The binder covers a surface where hydrophobic side chains lie among many arginines, spread over the helices, strands and loops of a bacterial phosphonate ABC transporter ATP-binding protein. All structures and binding changes described here are computational predictions, not experimental observations.

The target sequence is: MRVAAAKGKGEPAALEAEGLWKRFGERQVLRGASLEVAAGEFVALLGPSGAGKSTLFRCLTRLEEPDKGTIRIAGHPFHDLYGRRLADARRSVGVVFQQFNLVRRLSALDNVLAGRLATTPFWRVALRRFTEEDRERAALALDRVGLLPQAHQRADTLSGGQQQRVAIARAIAQGSRVLLADEPVASLDPANARRVLGLMRELGRETGLAVLCTLHQPDLAHEFGDRILRMEGGRVVPDRSGADFGVAAPVGFLGEPDYEPGGEPEDACEEGGRGSGRVLALKGARPLLR

The starting design, a helical minibinder of 92 residues, is: MEIEELIEKLKKIFKENRDNMLLLNNYESVKAIKKFGVKSEESKELQEKLYKILNEKKPQDYTMDDLPELAKIQEKFLDIVDKADEEAEESN

Predicted starting complex, target first:
């Protein structure tokens, strides 16, 4: 194996794809698509409908098999694994979709617990006996997304924004190091969309979670993305059109508010919105990725 | 039922439920079984059992009671795939 890949000396990218090709019948959808996402980085992927964003995500998860190219997760080959080696590697990859994919009749907590199936010994799954550690990790993940009070509500009683946060909590409980979010806010109102995107960005800053997120809205991509990419002609390119929006540059986010106060008890938000000692300084932040 | 029919069923269901790790792992295992040309009776029995489960209930309606059987099927598929993968590597 030649190590001519770009990351020979530095820390490997959390996600790396090189030269992905994919054809369906006569239609060549991916034409050498390449990208990488660093640990803790939020990468926004723009592009018109039909440009191949969904196909790229399906290839990155191996829901579709690319015809050519390589995929690495944390520097380890992913594209040519099978069996348990693939199942083990996939534990590091969380996926969030536009339609949430929650089990409607299970509680929020039970849906989050399902993320632990990837790390639970099969004999425990067969006996329906999650460990206390699994329950604690699920509860912490749910608390992380602000839904611990709703832990015992059925998923179908939650709002769309709440359901999406449960789906994110499930990926956290899984122990994901990479989150692939395919239009995760397309069905949400603007306030909830920003809350979900802000949550994913905060997870990257606090836990090193790498995020690749498809978006339709350039303003949201500039507001939350550390880098912005575009699908064009089956390839991934830097987004040059983002320069026209100016002030939403991801690097300039340092001063952006981390939340939108909507009349909630800001007095309980610990005075002045600083994230140092309250919301963002969770005691368990470091091990939430297990 | 033919393995291609099971693969297409899983493909359709999984596109609607991509964050279900047991369904994803089962889908990947069935694809690998086809790739490696596994034709054992054990593999065929597991394929039929999985197909029946998928036709009885939509994944969004599963309960915690449904998960153990899927996990058991997945464990057995993984054993079959791991063996086939090792044999293919040794032949090359």
């Amino acid at each position: 194996m030649r190590v001519a890949a770009a990351k020979g000396k530095g820390e490997p990218a959390a996600l790396e794809a090189e030269g992905l090709w994919k054809r369906f019948g006569e239609r060549q959808v991916l034409r050498g698509a390449s990208l990488e996402v660093a640990a803790g980085e939020f990468v926004a992927l723009l592009g018109p409908s039909g440009a191949g964003k969904s196909t790229l995500f399906r290839c990155l998860t191996r829901l579709e098999e690319p015809d050519k190219g390589t995929i690495r997760i944390a520097g380890h080959p992913f594209h040519d694994l099978y069996g348990r080696r693939l199942a083990d590697a996939r534990r590091s990859v969380g996926v969030v979709f536009q339609q949430f994919n929650l089990v409607r009749r299970l509680s929020a907590l039970d849906n989050v617990l399902a993320g632990r199936l990837a790390t639970t010994p099969f004999w425990r799954v067969a006996l329906r006996r999650f460990t206390e550690e699994d329950r604690e990790r699920a509860a912490l993940a749910l608390d992380r997304v602000g839904l611990l009070p709703q832990a015992h509500q059925r998923a179908d009683t939650l709002s769309g924004g709440q359901q999406q946060r449960v789906a994110i909590a499930r990926a956290i409980a899984q122990g994901s190091r990479v989150l692939l979010a395919d239009e995760p806010v397309a069905s949400l109102d603007p306030a909830n969309a920003r809350r979900v995107l802000g949550l994913m960005r905060e997870l990257g800053r606090e836990t090193g979670l790498a995020v690749l997120c498809t978006l339709h809205q350039p303003d949201l991509a500039h507001e939350f993305g550390d880098r912005i990419l575009r699908m064009e002609g089956g390839r991934v390119v830097p987004d040059r059109s983002g320069a026209d929006f100016g002030v939403a540059a991801p690097v300039g986010f340092l001063g952006e508010p981390d939340y939108e106060p909507g009349g909630e008890p800001e007095d309980a938000c610990e005075e002045g919105g600083r994230g140092s000692g309250r919301v963002l300084a969770l005691k368990g932040a470091r091990p939430l990725l297990r | 039922m033919e393995i291609e029919e099971l693969i297409e069923k899983l493909k359709k269901i999984f596109k609607e439920n991509r964050d279900n790790m047991l369904l994803l792992n089962n889908y990947e295992s069935v694809k690998a079984i086809k790739k490696f040309g596994v034709k054992s009776e054990e593999s065929k029995e597991l394929q039929e059992k999985l197909y029946k489960i998928l036709n009885e209930k939509k994944p969004q309606d599963y309960t915690m009671d449904d998960l153990p059987e899927l996990a058991k099927i997945q464990e057995k598929f993984l054993d079959i795939v791991d063996k086939a993968d090792e044999e293919a590597e040794e032949s090359n």

What does P68F do in the binder's C-terminal helix? Predicted binding is stronger than for the starting design. Proline rests against target V125, A126 and R128. Phenylalanine gives up A126 but also reaches L117, R129 and F130, probably filling this largely hydrophobic patch better while suiting a helix more than proline does. Elsewhere, binder D19 gains contacts with target V95 and N101. This mutant becomes the current lead.

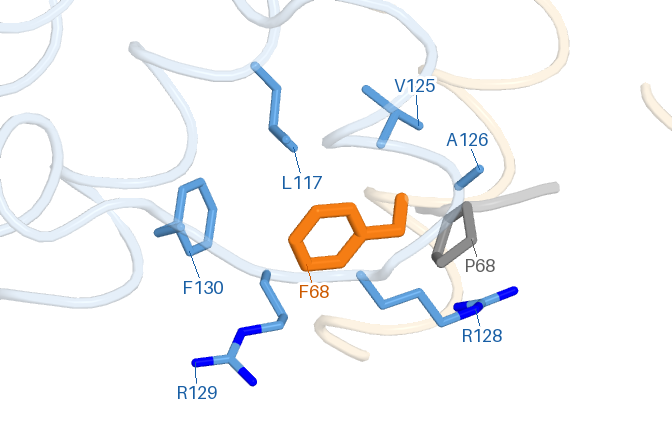
P68F, with the old side chain gray, the new one orange, and target L117, V125, A126, R128, R129 and F130 blue. Throughout, dashed lines are the polar contacts of just the one model drawn; only those that persist from model to model count as bonds in the text.

How does a neighboring phenylalanine, L67F, fare? Predicted binding is about the same. Leucine only grazes target V103, L106 and A114, whereas the ring sits against them. Other contacts drop away, including binder A71 with target L117, which may offset the gain. The current lead keeps L67.

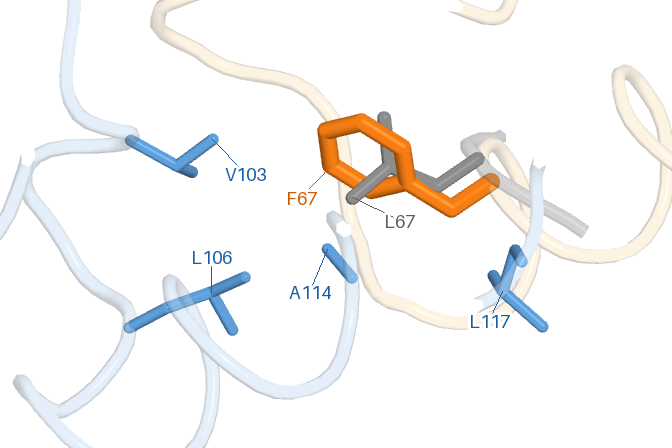
L67F beside target V103, L106, A114 and L117.

What happens with F68D? The mutation is predicted to be harmful. Aspartate hardly reaches target L117 and V125, and it loses the ring's contacts with R128, R129 and F130. Despite the nearby arginines, this site seems to favor nonpolar bulk over negative charge. F68 stays.

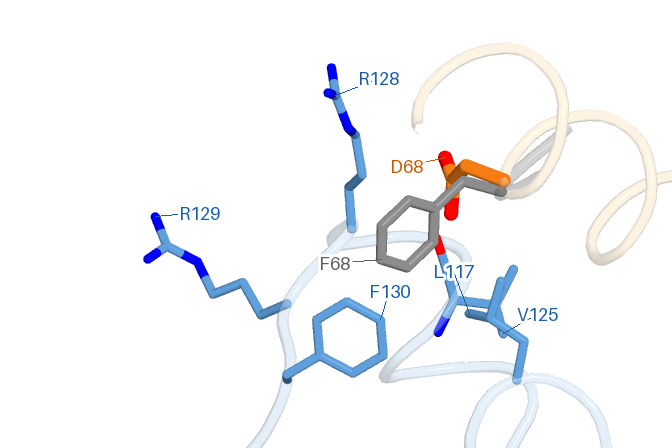
F68D among target L117, V125, R128, R129 and F130.

What comes of pairing Q60K and Y62F in a binder loop? Predicted binding hardly moves. Lysine retains the backbone hydrogen bond to target R104 and adds contact with N101. Either ring at binder position 62 only skims target V103 and L106, so the hydroxyl probably matters little. Neither mutation is kept.

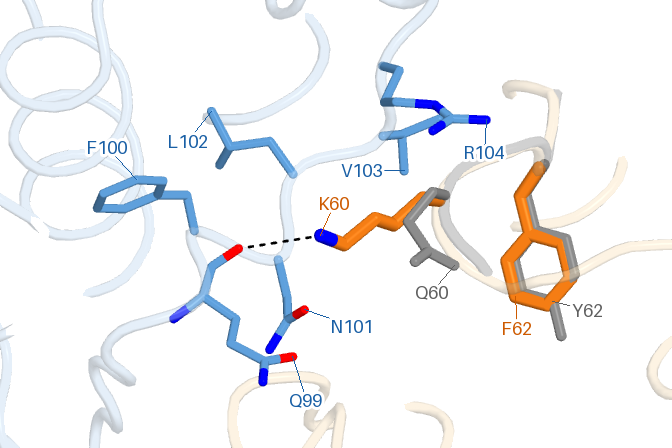
Q60K and Y62F along the target stretch from Q99 to R104.

And what does Q60K do alone? It is predicted to be harmless, with no clear benefit. Lysine again touches target N101 and holds the backbone bond to R104. This suggests that the paired mutations do not hide large opposing effects. The current lead is unchanged.

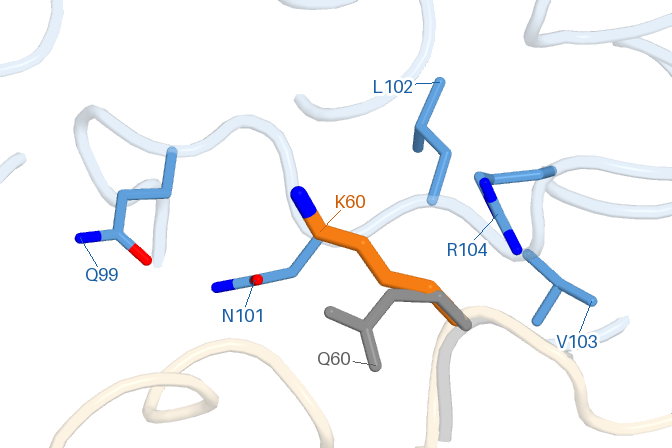
Q60K near target Q99, N101, L102, V103 and R104.

How do E16Y and E69W fare together? The mutant is predicted to bind about as tightly as the current lead. Tyrosine lies against target Q99 and preserves the backbone hydrogen bond to N101. Tryptophan gives up a salt bridge to target R128 and finds no lasting partner. Gain and loss may cancel, or both may be small, and neither mutation is retained.

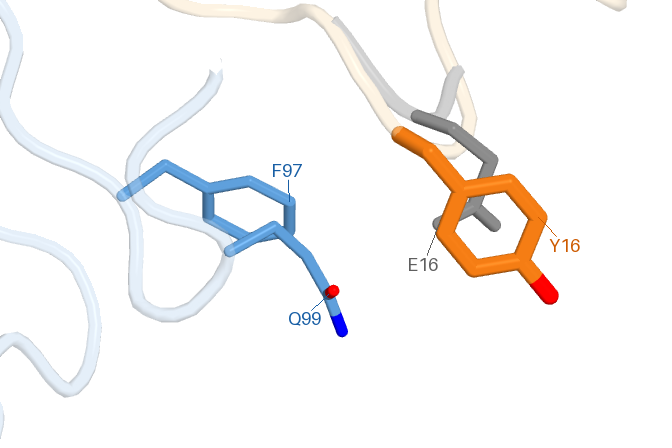
E16Y with target F97 and Q99.

What follows from R18P with E28S? This mutant is predicted to bind more tightly. In a binder loop, R18 forms a salt bridge with target D182 but sits close to the positive R58. Proline sheds both interactions, and one with L63, while staying against F97. In the second helix, serine trades glutamate's salt bridges to target R62 and R90 for a hydrogen bond to R90, and removes a negative charge near target E65.

Relief of like-charge repulsion could explain the gain at either site, but neither mutation is tested alone. Both enter the current lead.

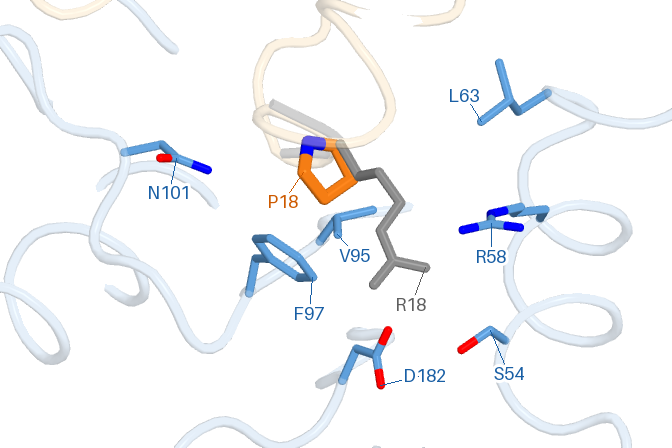
R18P amid target residues including R58, L63, F97 and D182.

What is the effect of M21E plus E75D? Predicted binding stays level. Glutamate keeps methionine's contacts with target R90 and A118 and adds a hydrogen bond to Q174. The shorter acid at binder position 75 still pairs with target R84 and touches F122. The new bond may only repay the cost of taking a charge out of water. Neither mutation is carried forward.

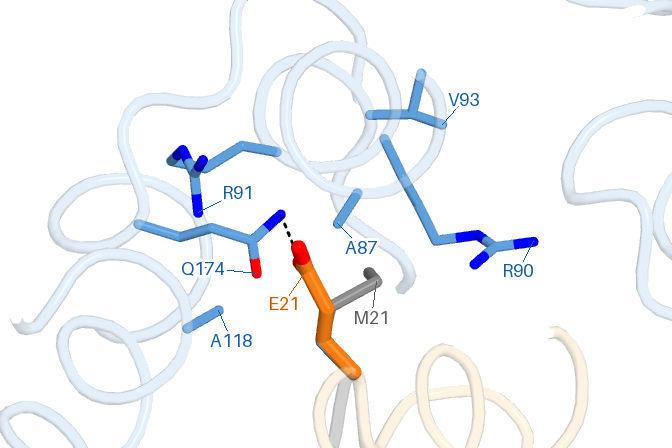
M21E near target residues including R90, A118 and Q174.

Does combining N17D with D61L change anything? The pair is predicted to be neutral. Aspartate meets target N101 more closely than asparagine does, while leucine loses the salt bridge to target R104 and makes no steady contact. That bridge appears dispensable in this combination. The current lead stands.

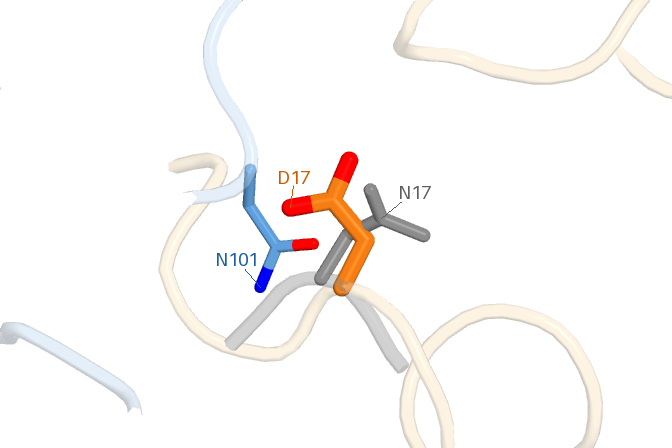
N17D next to target N101.

What about a branched hydrophobic residue in the loop, Q60I? Predicted binding is essentially unchanged. Isoleucine loses glutamine's hydrogen bond to target N101 but still lies against R104 and bonds to its backbone. Glutamine, lysine and isoleucine all preserve that main-chain bond, which may explain their similar results. Q60 remains.

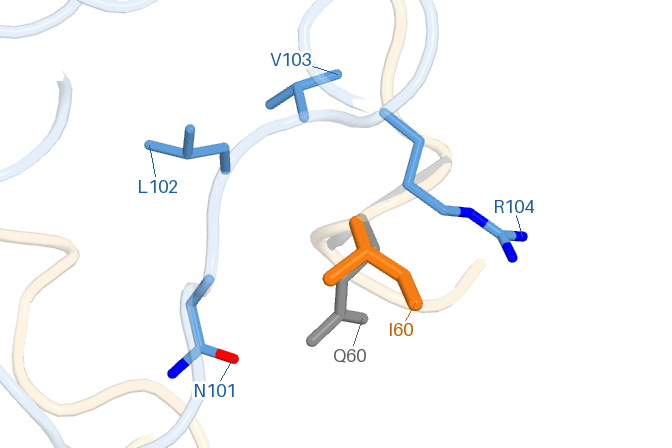
Q60I beside target N101, L102, V103 and R104.

How does the binder respond to L22Q and D65H? Together they are predicted to be harmless. Glutamine loosens leucine's contact with target L117, and histidine hydrogen-bonds to target R128 where aspartate makes a salt bridge. Binder Y27 gains a bond to the backbone of target L63, but the contacts do not clearly explain why the losses cost so little. Neither mutation is adopted.

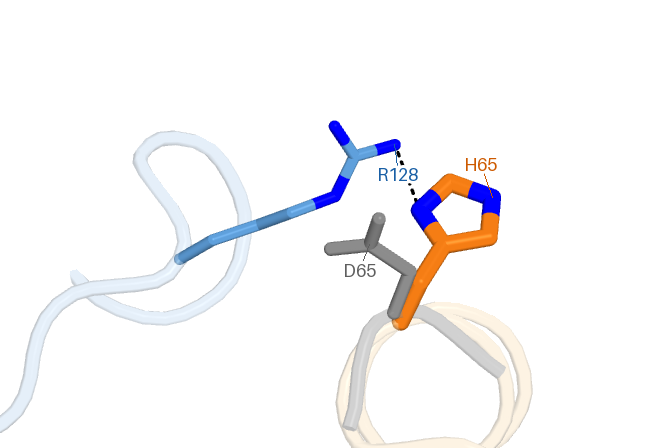
D65H alongside target R128.

What does F14L do in the first helix? The mutation is predicted to be helpful. Both side chains rest on target L63, so the direct contacts do not explain the gain. Binder Y27 acquires a hydrogen bond to the backbone of L63, while other contacts lapse, including the bond from binder K35 to target Y82. The smaller leucine may let the helices settle better. L14 joins the current lead.

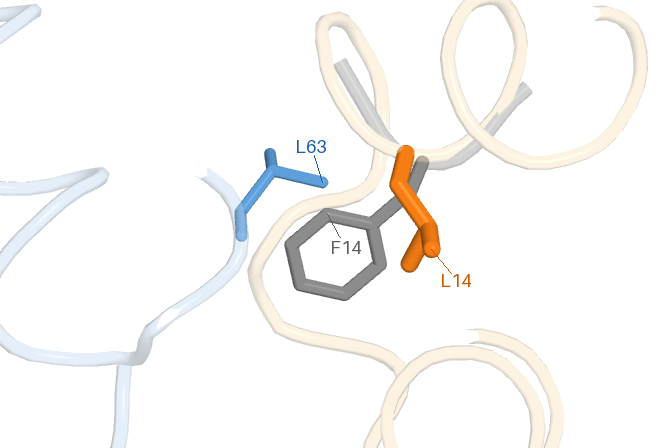
F14L next to target L63.

What happens when D19P accompanies S28D? The mutant is predicted to bind far more weakly. Binder D19 touches target V95, hydrogen-bonds to N101 and forms a salt bridge with R170. Proline replaces all of this with a contact to F97, and binder E16 also loses its backbone bond to N101. At binder position 28, aspartate touches target L86 and exchanges serine's hydrogen bond to R90 for a salt bridge.

Loss of the D19 network is a plausible cause, but the return of an acid at position 28 may also contribute. The current lead keeps D19 and S28.

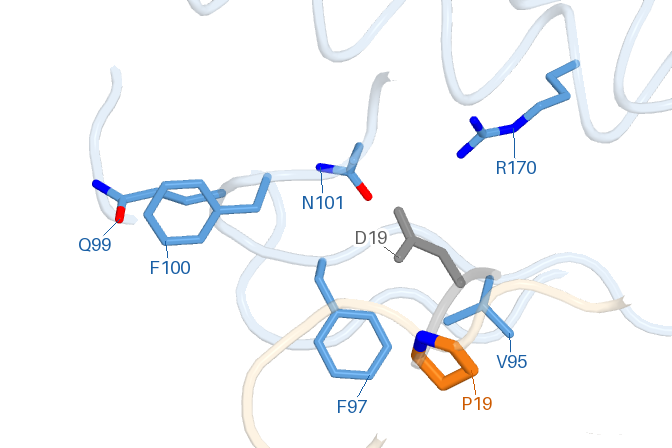
D19P among target V95, F97, Q99, F100, N101 and R170.

Does K15M make a difference? Predicted binding is much the same. Methionine stays against target R58 without lysine's like charge, but binder P18 loses contact with target V95, and binder Y27 loses its bond to target L63. Removing an apparent repulsion does not guarantee a gain, and K15 stays.

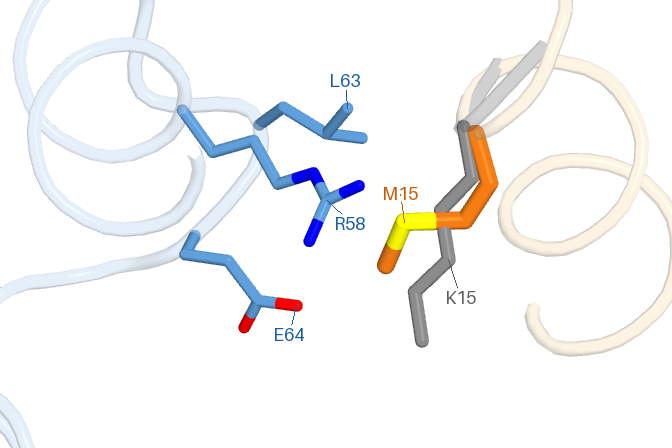
K15M with target R58, L63 and E64.

What results from Y27H together with D65P? The mutant is predicted to bind about as well as the current lead. Histidine still touches target L63 but lacks tyrosine's bond to its backbone, and proline gives up the salt bridge and backbone bond to target R128. New hydrogen bonds from binder K31 to the backbone of target R62 and L63 may compensate. Neither mutation is kept.

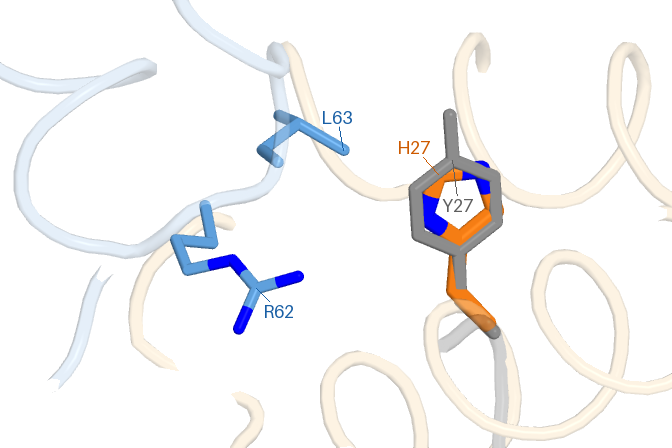
Y27H beside target R62 and L63.

The best design overall carries F14L, R18P, E28S and P68F. It is predicted to bind far more tightly than the starting design, and its interface is modelled with confidence.

Its sequence is: MEIEELIEKLKKILKENPDNMLLLNNYSSVKAIKKFGVKSEESKELQEKLYKILNEKKPQDYTMDDLFELAKIQEKFLDIVDKADEEAEESN

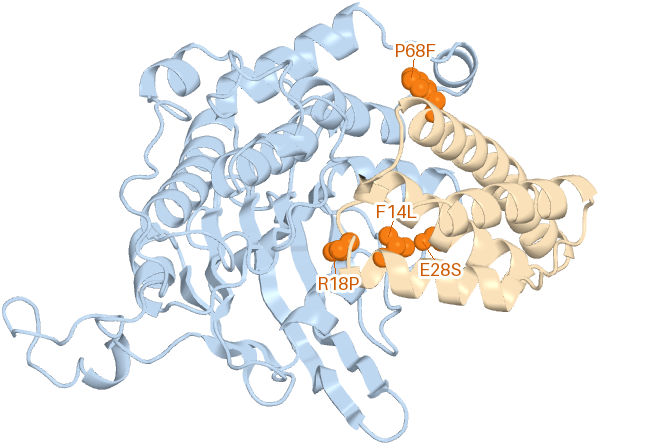
The whole final complex, with the target pale blue, the binder pale orange and the side chains that differ from the start as orange spheres.

Against this target, the predictions favor a large nonpolar side chain at binder position 68, where phenylalanine spans target L117, V125 and F130, and leucine over phenylalanine at position 14, against target L63. They also favor the compact, uncharged pair P18 and S28, which meet target F97 and R90 respectively. In the best model, binder D19 links to target N101 and R170, and binder E75, D79 and D82 surround target R84, although none of these acids is tested alone. Position 60 accepts varied side chains while keeping its backbone bond to target R104.

The predictions argue against aspartate at position 68, and strongly against proline at 19 combined with aspartate at 28. Although the surface is rich in arginine, they favor well-fitted nonpolar side chains and an intact polar network around binder D19 over simply adding negative charge.